# Substitutions in a nanobody designed against a bacterial metallo-beta-lactamase domain-containing protein

Target, a bacterial metallo-beta-lactamase domain-containing protein: MMTGPGTNTYVLGDRELAVVDPGPDLAAHTDAIMQALSGKPLKWIFVTHTHGDHSPGTQALQALTGASVIGFAPPPDALYQDATFKPDRLFRDGEQIACDGFSMRLIHTPGHVSNHVCFLLEDDALLFTGDHILQGTTPVILPPDGDMRDYLASLAQLQTLSLKALAPGHGDIMHEPEQMITTLIRHRQRREQKIVTALQDLGPAALDVLVTQAYDDVAAHLIPWAKKTLLAHLIKLVRDGRASAEGSLTDEATLWSLSPEPLAGNRS

Starting nanobody binder, numbered sequentially along the chain: QLQLVESGGGLVQAGGSMRLSCAASGTVRFLEMGWHRQAPGKQRELVAKIFDTDAYYDDSVKGRFTISRDNTKNTVYLQMNSLKVEDTAVYYCAASYNPFLPPDYWGQGTQVTVSS

Folding the sequences together gives this model.
Amino acid sequence: MMTGPGTNTYVLGDRELAVVDPGPDLAAHTDAIMQALSGKPLKWIFVTHTHGDHSPGTQALQALTGASVIGFAPPPDALYQDATFKPDRLFRDGEQIACDGFSMRLIHTPGHVSNHVCFLLEDDALLFTGDHILQGTTPVILPPDGDMRDYLASLAQLQTLSLKALAPGHGDIMHEPEQMITTLIRHRQRREQKIVTALQDLGPAALDVLVTQAYDDVAAHLIPWAKKTLLAHLIKLVRDGRASAEGSLTDEATLWSLSPEPLAGNRS
Amino acid sequence: QLQLVESGGGLVQAGGSMRLSCAASGTVRFLEMGWHRQAPGKQRELVAKIFDTDAYYDDSVKGRFTISRDNTKNTVYLQMNSLKVEDTAVYYCAASYNPFLPPDYWGQGTQVTVSS
Repeated sequence: MMTGPGTNTYVLGDRELAVVDPGPDLAAHTDAIMQALSGKPLKWIFVTHTHGDHSPGTQALQALTGASVIGFAPPPDALYQDATFKPDRLFRDGEQIACDGFSMRLIHTPGHVSNHVCFLLEDDALLFTGDHILQGTTPVILPPDGDMRDYLASLAQLQTLSLKALAPGHGDIMHEPEQMITTLIRHRQRREQKIVTALQDLGPAALDVLVTQAYDDVAAHLIPWAKKTLLAHLIKLVRDGRASAEGSLTDEATLWSLSPEPLAGNRS
Repeated sequence: QLQLVESGGGLVQAGGSMRLSCAASGTVRFLEMGWHRQAPGKQRELVAKIFDTDAYYDDSVKGRFTISRDNTKNTVYLQMNSLKVEDTAVYYCAASYNPFLPPDYWGQGTQVTVSS
């Protein structure tokens, strides 16, 4: 493992190497990767997602090495995503890539972004989680491409795996994956319950009103980001049939209300 | 490594105005950009930050300072109005990929001195 400017780049293999997340398009970072390869051929570049600290170095690294590029392309109009990222072909959820002495399985994990993929190093039961699971923080979820319902569903899918460790895009390797995943789910569920309570107490209400109660434990400088996370939860609650919106889902003036108990067949 | 270079600092009288600039050596469109300051003998503190169009200001500068960005020039600005002696500090530009983590990049700082 090697760490760029706050973002982890992982180097794998023995004779023919693979890289997970080549990082930003910065010459110093690309040079550090090339030094870590120690003259061995790089054959595979795996990219978890296309934010500016994970994918943009891909083209430079591919040009230097000829490596295959594996990952999912971002939506064409996705805000905050690297439109330059081009995987070598269309890859699919569950696909395995045979490398030199190891196999990587692609697991589509939408949530943080719609094209997020985790990579399972199968023999080691090590999951490269990108920004889906982070040490010491929760990932940013920015609608419309980021989606809280998808995020939680992806975490639940990862709970079905027998994992020994998680290798995040930021922070250190985590050695208690089941406990970490359970903790993340519980944190989001507790936040969502506070949001439901805020809807009960204050609704119909706009984000600016709801955030004062639903995120009363968040530092003031993070409230603009908390409002985006609140929106992600509200969109999820609407998709779950537990809330309704009077207006556009992206309009700050939209009023949100708690709905009655979900009807049969309205579960997600 | 992304380099951040501040400019525009100097000496200004209380009540005056000053604009700081932060030029980045690469694309800042994907980043949260911010200004921090450090007065003599104090800890570095957040002044303002911006992601996309959403800005945050510390209470001590709210209404007096405005952060803005020009992604085509990879530059971030801090317009400082109604300056006070307590605004005297070294001002640092910072950039982050994740707003919940410490900044990934820092500039070297520019001195702002507000005289009475």

All structures and binding outcomes here are predictions, with no experimental measurements behind them.

## 1. F51E, Y97R and F100Y

Together, F51E, Y97R and F100Y may render the binder less potent in predicted binding than the starting design, which remains the template for further substitutions. Originally, binder F51 in CDR2 rests against target Y80, L142 and W225, while in CDR3, Y97 meets target G52 and D53, and F100 meets target V140, L222 and W225. The mutant cannot be placed reliably. Charge in a hydrophobic patch could be costly, but no single substitution can be blamed.

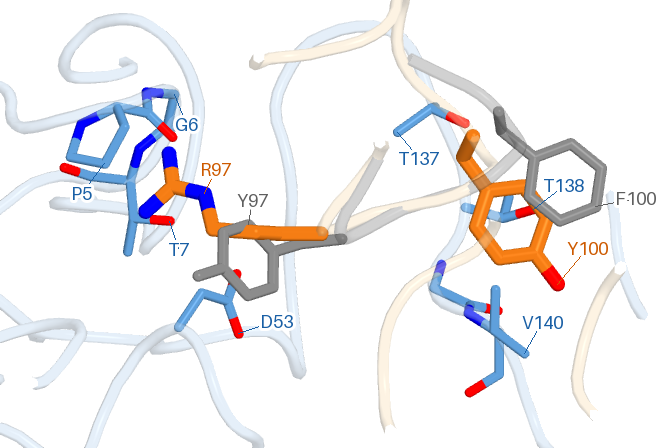
F100Y and Y97R overlaid on the template pose, with old side chains gray, new ones orange and target residues, including D53, T137 and V140, blue. Throughout, dashed lines are the polar contacts of just the one model drawn; a bond that most other predictions lack is treated as absent in the text.

## 2. Y56N

Where Y56N is made in CDR2, predicted affinity slips. The tyrosine lies against target A220 and H221, a helical surface that the smaller asparagine probably cannot cover. No dependable pose emerges, and Y56 is retained.

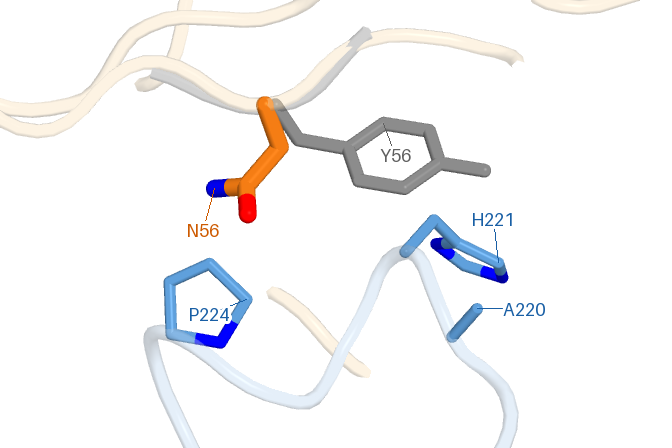
Y56N overlaid on the template pose, beside target A220, H221 and P224.

## 3. Y105R

With Y105R in CDR3, affinity is expected to decrease. The tyrosine contacts target P5, and aromatic rings generally pair well with proline. Arginine may lose that fit, although the mutant's placement is uncertain. The template is unchanged.

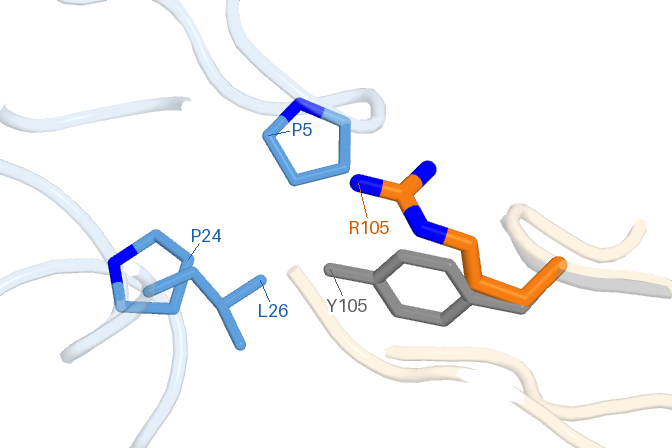
Y105R overlaid on the template pose, near target P5, P24 and L26.

## 4. V28F, Y97Q and L101R

Combining V28F, Y97Q and L101R may make the modelled binder more potent than the template. In CDR3, R101 settles against target H170, which leucine only grazed, whereas Q97 merely brushes target G52 and D53, where tyrosine packed. Position 28 in CDR1 makes no lasting contact before or after.

The binder also shifts: its F51 gains target P224 and K228, its F30 trades target G52 and Q81 for L79, and its L46 leaves target H221. The benefit cannot be assigned to one substitution, and all three enter the template.

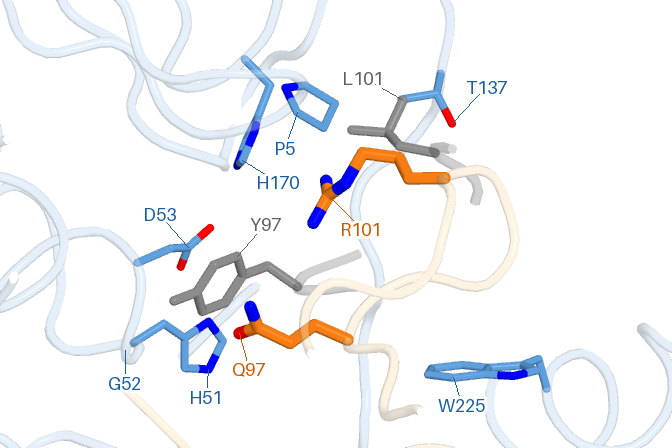
Y97Q and L101R with target H51, G52, D53 and H170.

## 5. D52Q

When D52Q is introduced in CDR2, computed affinity falls sharply. The aspartate forms a salt bridge with target K228, despite lying near the like-charged target E252. Neutral glutamine cannot keep that ion pair, which may explain why no reliable pose is found. The template keeps D52.

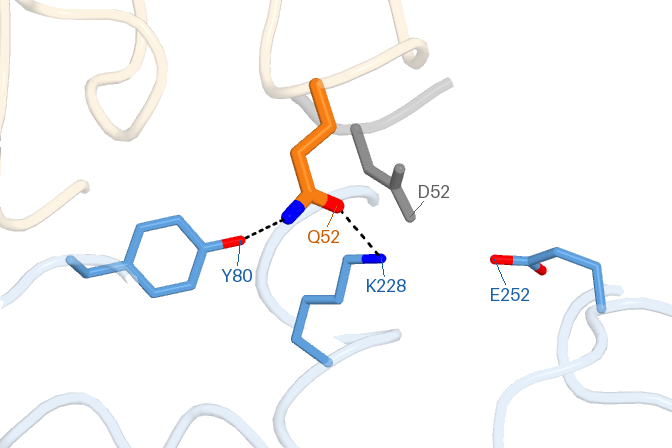
D52Q with target Y80, K228 and E252.

## 6. P99A

Following P99A in CDR3, affinity is predicted to decrease greatly. Proline touches target L222 and W225, while alanine reaches only W225. Reduced hydrophobic coverage and a more flexible loop may both contribute. The substitution is dropped.

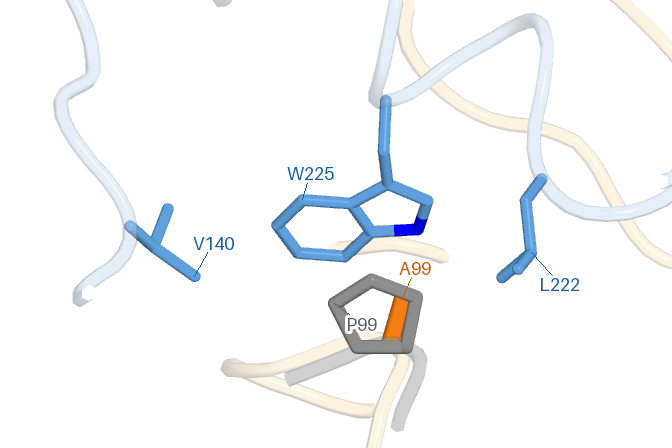
P99A with target V140, L222 and W225.

## 7. D54R, Y56H and P99S

D54R, Y56H and P99S are predicted to leave the binder far less potent than the template. Binder D54 contacts target P224 and pairs with K227, so arginine would set positive charges side by side. The other substitutions disturb residues resting on target A220, H221, L222 and W225. Without a trustworthy pose or separate mutants, these explanations remain tentative, and none of the substitutions is kept.

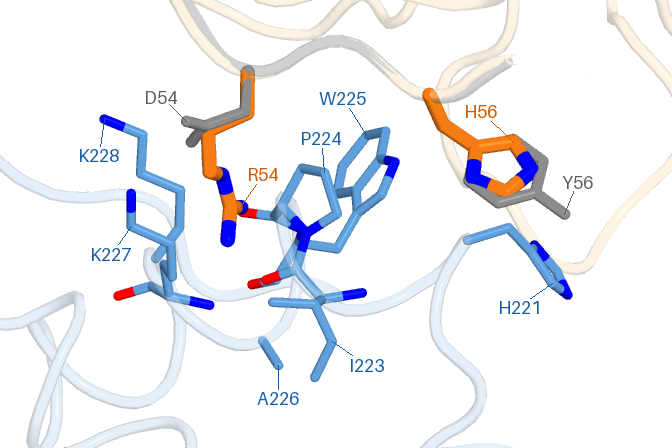
D54R and Y56H overlaid on the template pose, near target H221, P224 and K227.

## 8. L31P

Where L31P is made in CDR1, predicted affinity climbs steeply. Leucine has no stable contact, but proline nestles against target Y80, L142 and W225. Its compact ring plausibly suits this hydrophobic patch while constraining the loop.

The binder reorients, and its framework residues Q1 and L2 gain hydrogen bonds to target A27 and D25, respectively. Binder F30 leaves target L79, and binder D52 stops packing against target K228 but escapes the nearby charge of E252. This mutant becomes the template.

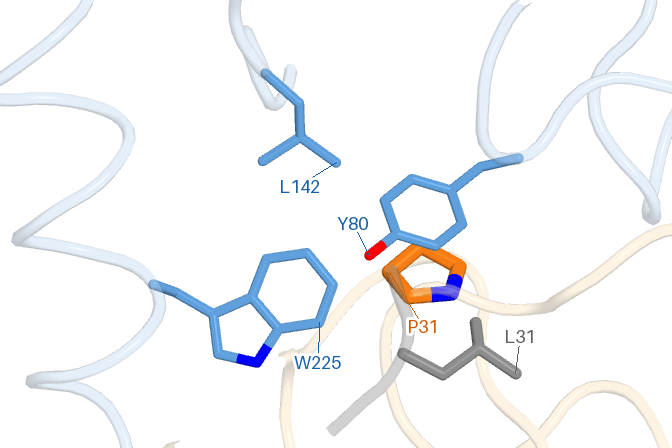
L31P with target Y80, L142 and W225.

## 9. F51L

With F51L in CDR2, affinity is expected to increase. Leucine keeps target P224, W225 and K228 but releases Y80 and L142, while binder R29 gains target L79. A smaller hydrophobic residue may fit better now that binder P31 covers the released surface. L51 is carried forward.

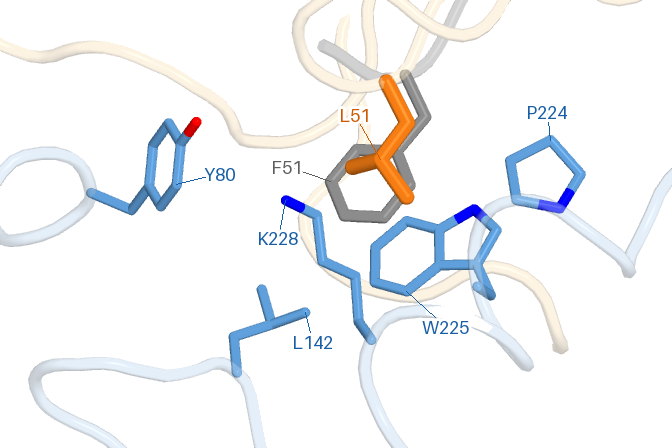
F51L with target Y80, L142, P224, W225 and K228.

## 10. P31W

P31W in CDR1 may render the binder much less potent in modelled binding. Tryptophan retains target Y80 but loses L142 and W225. The pose changes, and binder F30 takes over target L79 and Y80 from binder R29. The indole seems too bulky for this site, and proline's backbone constraint may also be missed. P31 stays.

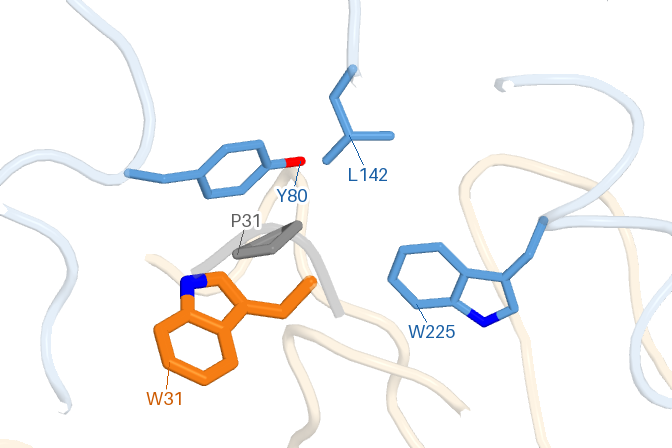
P31W with target Y80, L142 and W225.

## 11. Q97F and R101K

When Q97F and R101K are made in CDR3, computed affinity rises. Phenylalanine gives up glutamine's hydrogen bond to target H51 but spreads across H51, G52, D53 and Y80. Lysine preserves arginine's salt bridge to target D53 and contact with H170, loses the hydrogen bond to H170, and adds G6. Binder P99 and F100 also gain target V140 and T137, respectively. Broader packing may outweigh the lost hydrogen bonds, although neither substitution is tested alone. Both join the template.

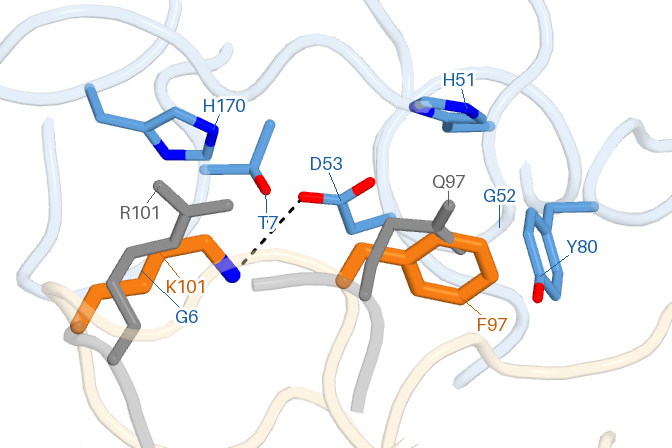
Q97F and R101K with target G6, H51, G52, D53, Y80 and H170.

## 12. F28S

Following F28S in CDR1, affinity is predicted to decrease. Although it initially lacked a steady partner, the phenylalanine now lies against target G52, P56 and D82. Serine holds none of these, and binder L2 loses packing against target D25. The ring appears useful in this pose and is retained.

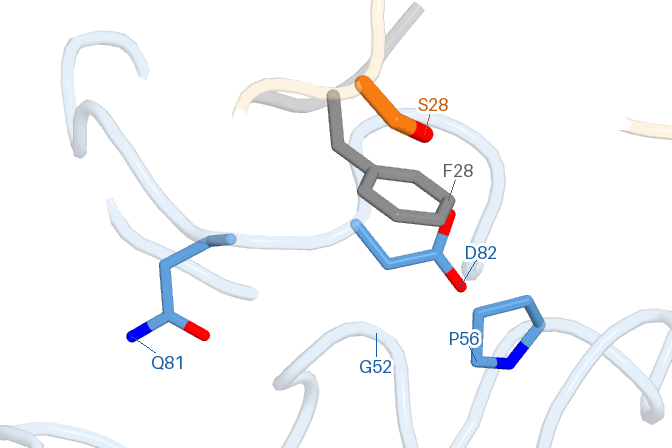
F28S with target G52, P56, Q81 and D82.

## 13. D52W

D52W in CDR2 is expected to make the binder less potent than the template. Tryptophan still hydrogen-bonds to target Y80 and leans on Y80 and K228, but the salt bridge to K228 disappears. Together with D52Q, this suggests that the negative charge matters, and the aspartate stays.

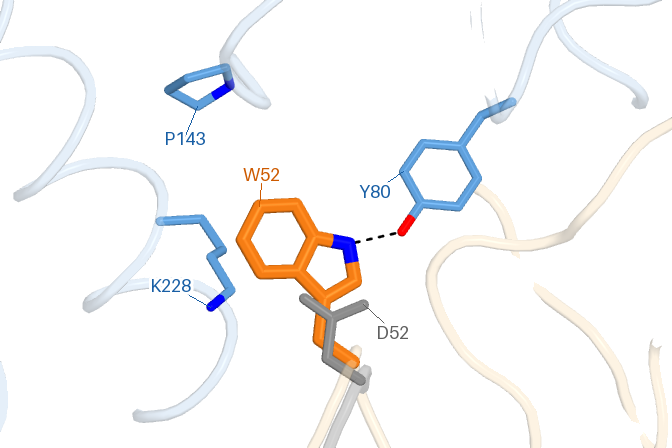
D52W with target Y80, P143 and K228.

## 14. F97L and P102I

Where F97L and P102I are combined in CDR3, predicted affinity slips. Leucine holds target H51, G52 and D53 but loses Y80, while position 102 has no stable contact either way. Binder F28 gains target Q81, but binder L2 loses packing and a backbone hydrogen bond with target D25, and binder F100 leaves target T137. Lost aromatic coverage is a plausible cause, though a change in loop shape cannot be excluded. Neither substitution is adopted.

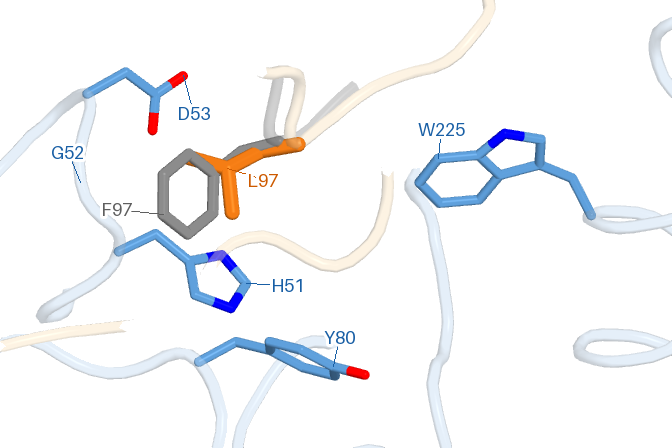
F97L with target H51, G52, D53 and Y80.

## 15. E32W

With E32W in CDR1, computed affinity decreases greatly. Glutamate hydrogen-bonds to target W225. Tryptophan touches more of the target, at V140, L142 and W225, but forfeits that bond, and binder K101 loses its salt bridge to target D53. Added hydrophobic contact apparently cannot replace these polar interactions, and the template keeps E32.

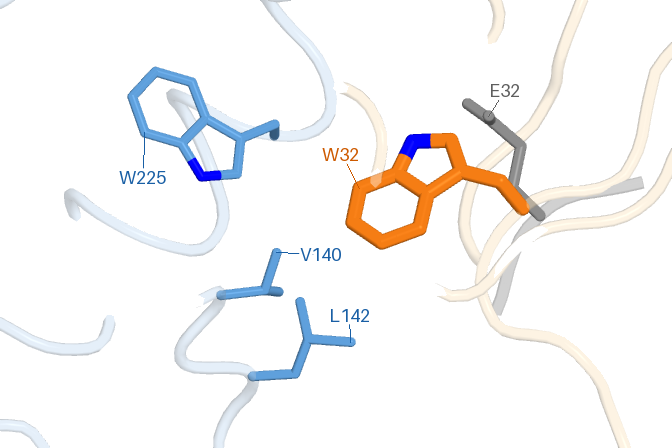
E32W with target V140, L142 and W225.

## 16. P102A

P102A in CDR3 may leave the modelled binder about as potent as the template. Neither residue contacts the target consistently, and a new contact between binder D54 and target K227 brings no evident benefit. The template stands.

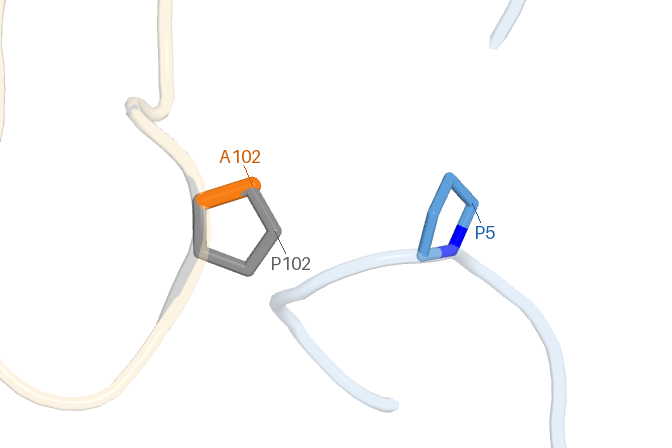
P102A with target P5.

## Final design and interface preferences

The best design carries V28F, L31P, F51L, Y97F and L101K relative to the start, and is predicted to bind far better, with a confidently modelled interface.

Final sequence: QLQLVESGGGLVQAGGSMRLSCAASGTFRFPEMGWHRQAPGKQRELVAKILDTDAYYDDSVKGRFTISRDNTKNTVYLQMNSLKVEDTAVYYCAASFNPFKPPDYWGQGTQVTVSS

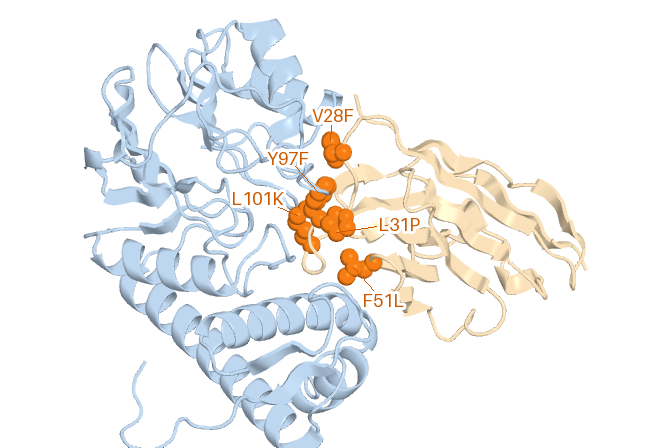
The final complex, with the target pale blue, the binder pale orange and side chains that differ from the start as orange spheres.

The predictions favor compact hydrophobic residues around target W225, supplied by binder P31, L51 and P99. They favor aromatic rings at binder positions 28 and 97, around target G52, and at 56, against target A220 and H221. Binder F100 and Y105 extend the packing, while the binder's N-terminus hydrogen-bonds to target D25 and A27.

The preferred polar pairings are binder E32 with target W225 and binder D52 with target K228. Binder D54 with target K227 and binder K101 with target D53 also appear useful, although those positions change only in combined mutants. The predictions argue against tryptophan at binder positions 31 and 32, removing the charge at 52, arginine at 105, and shrinking F28, Y56 or P99.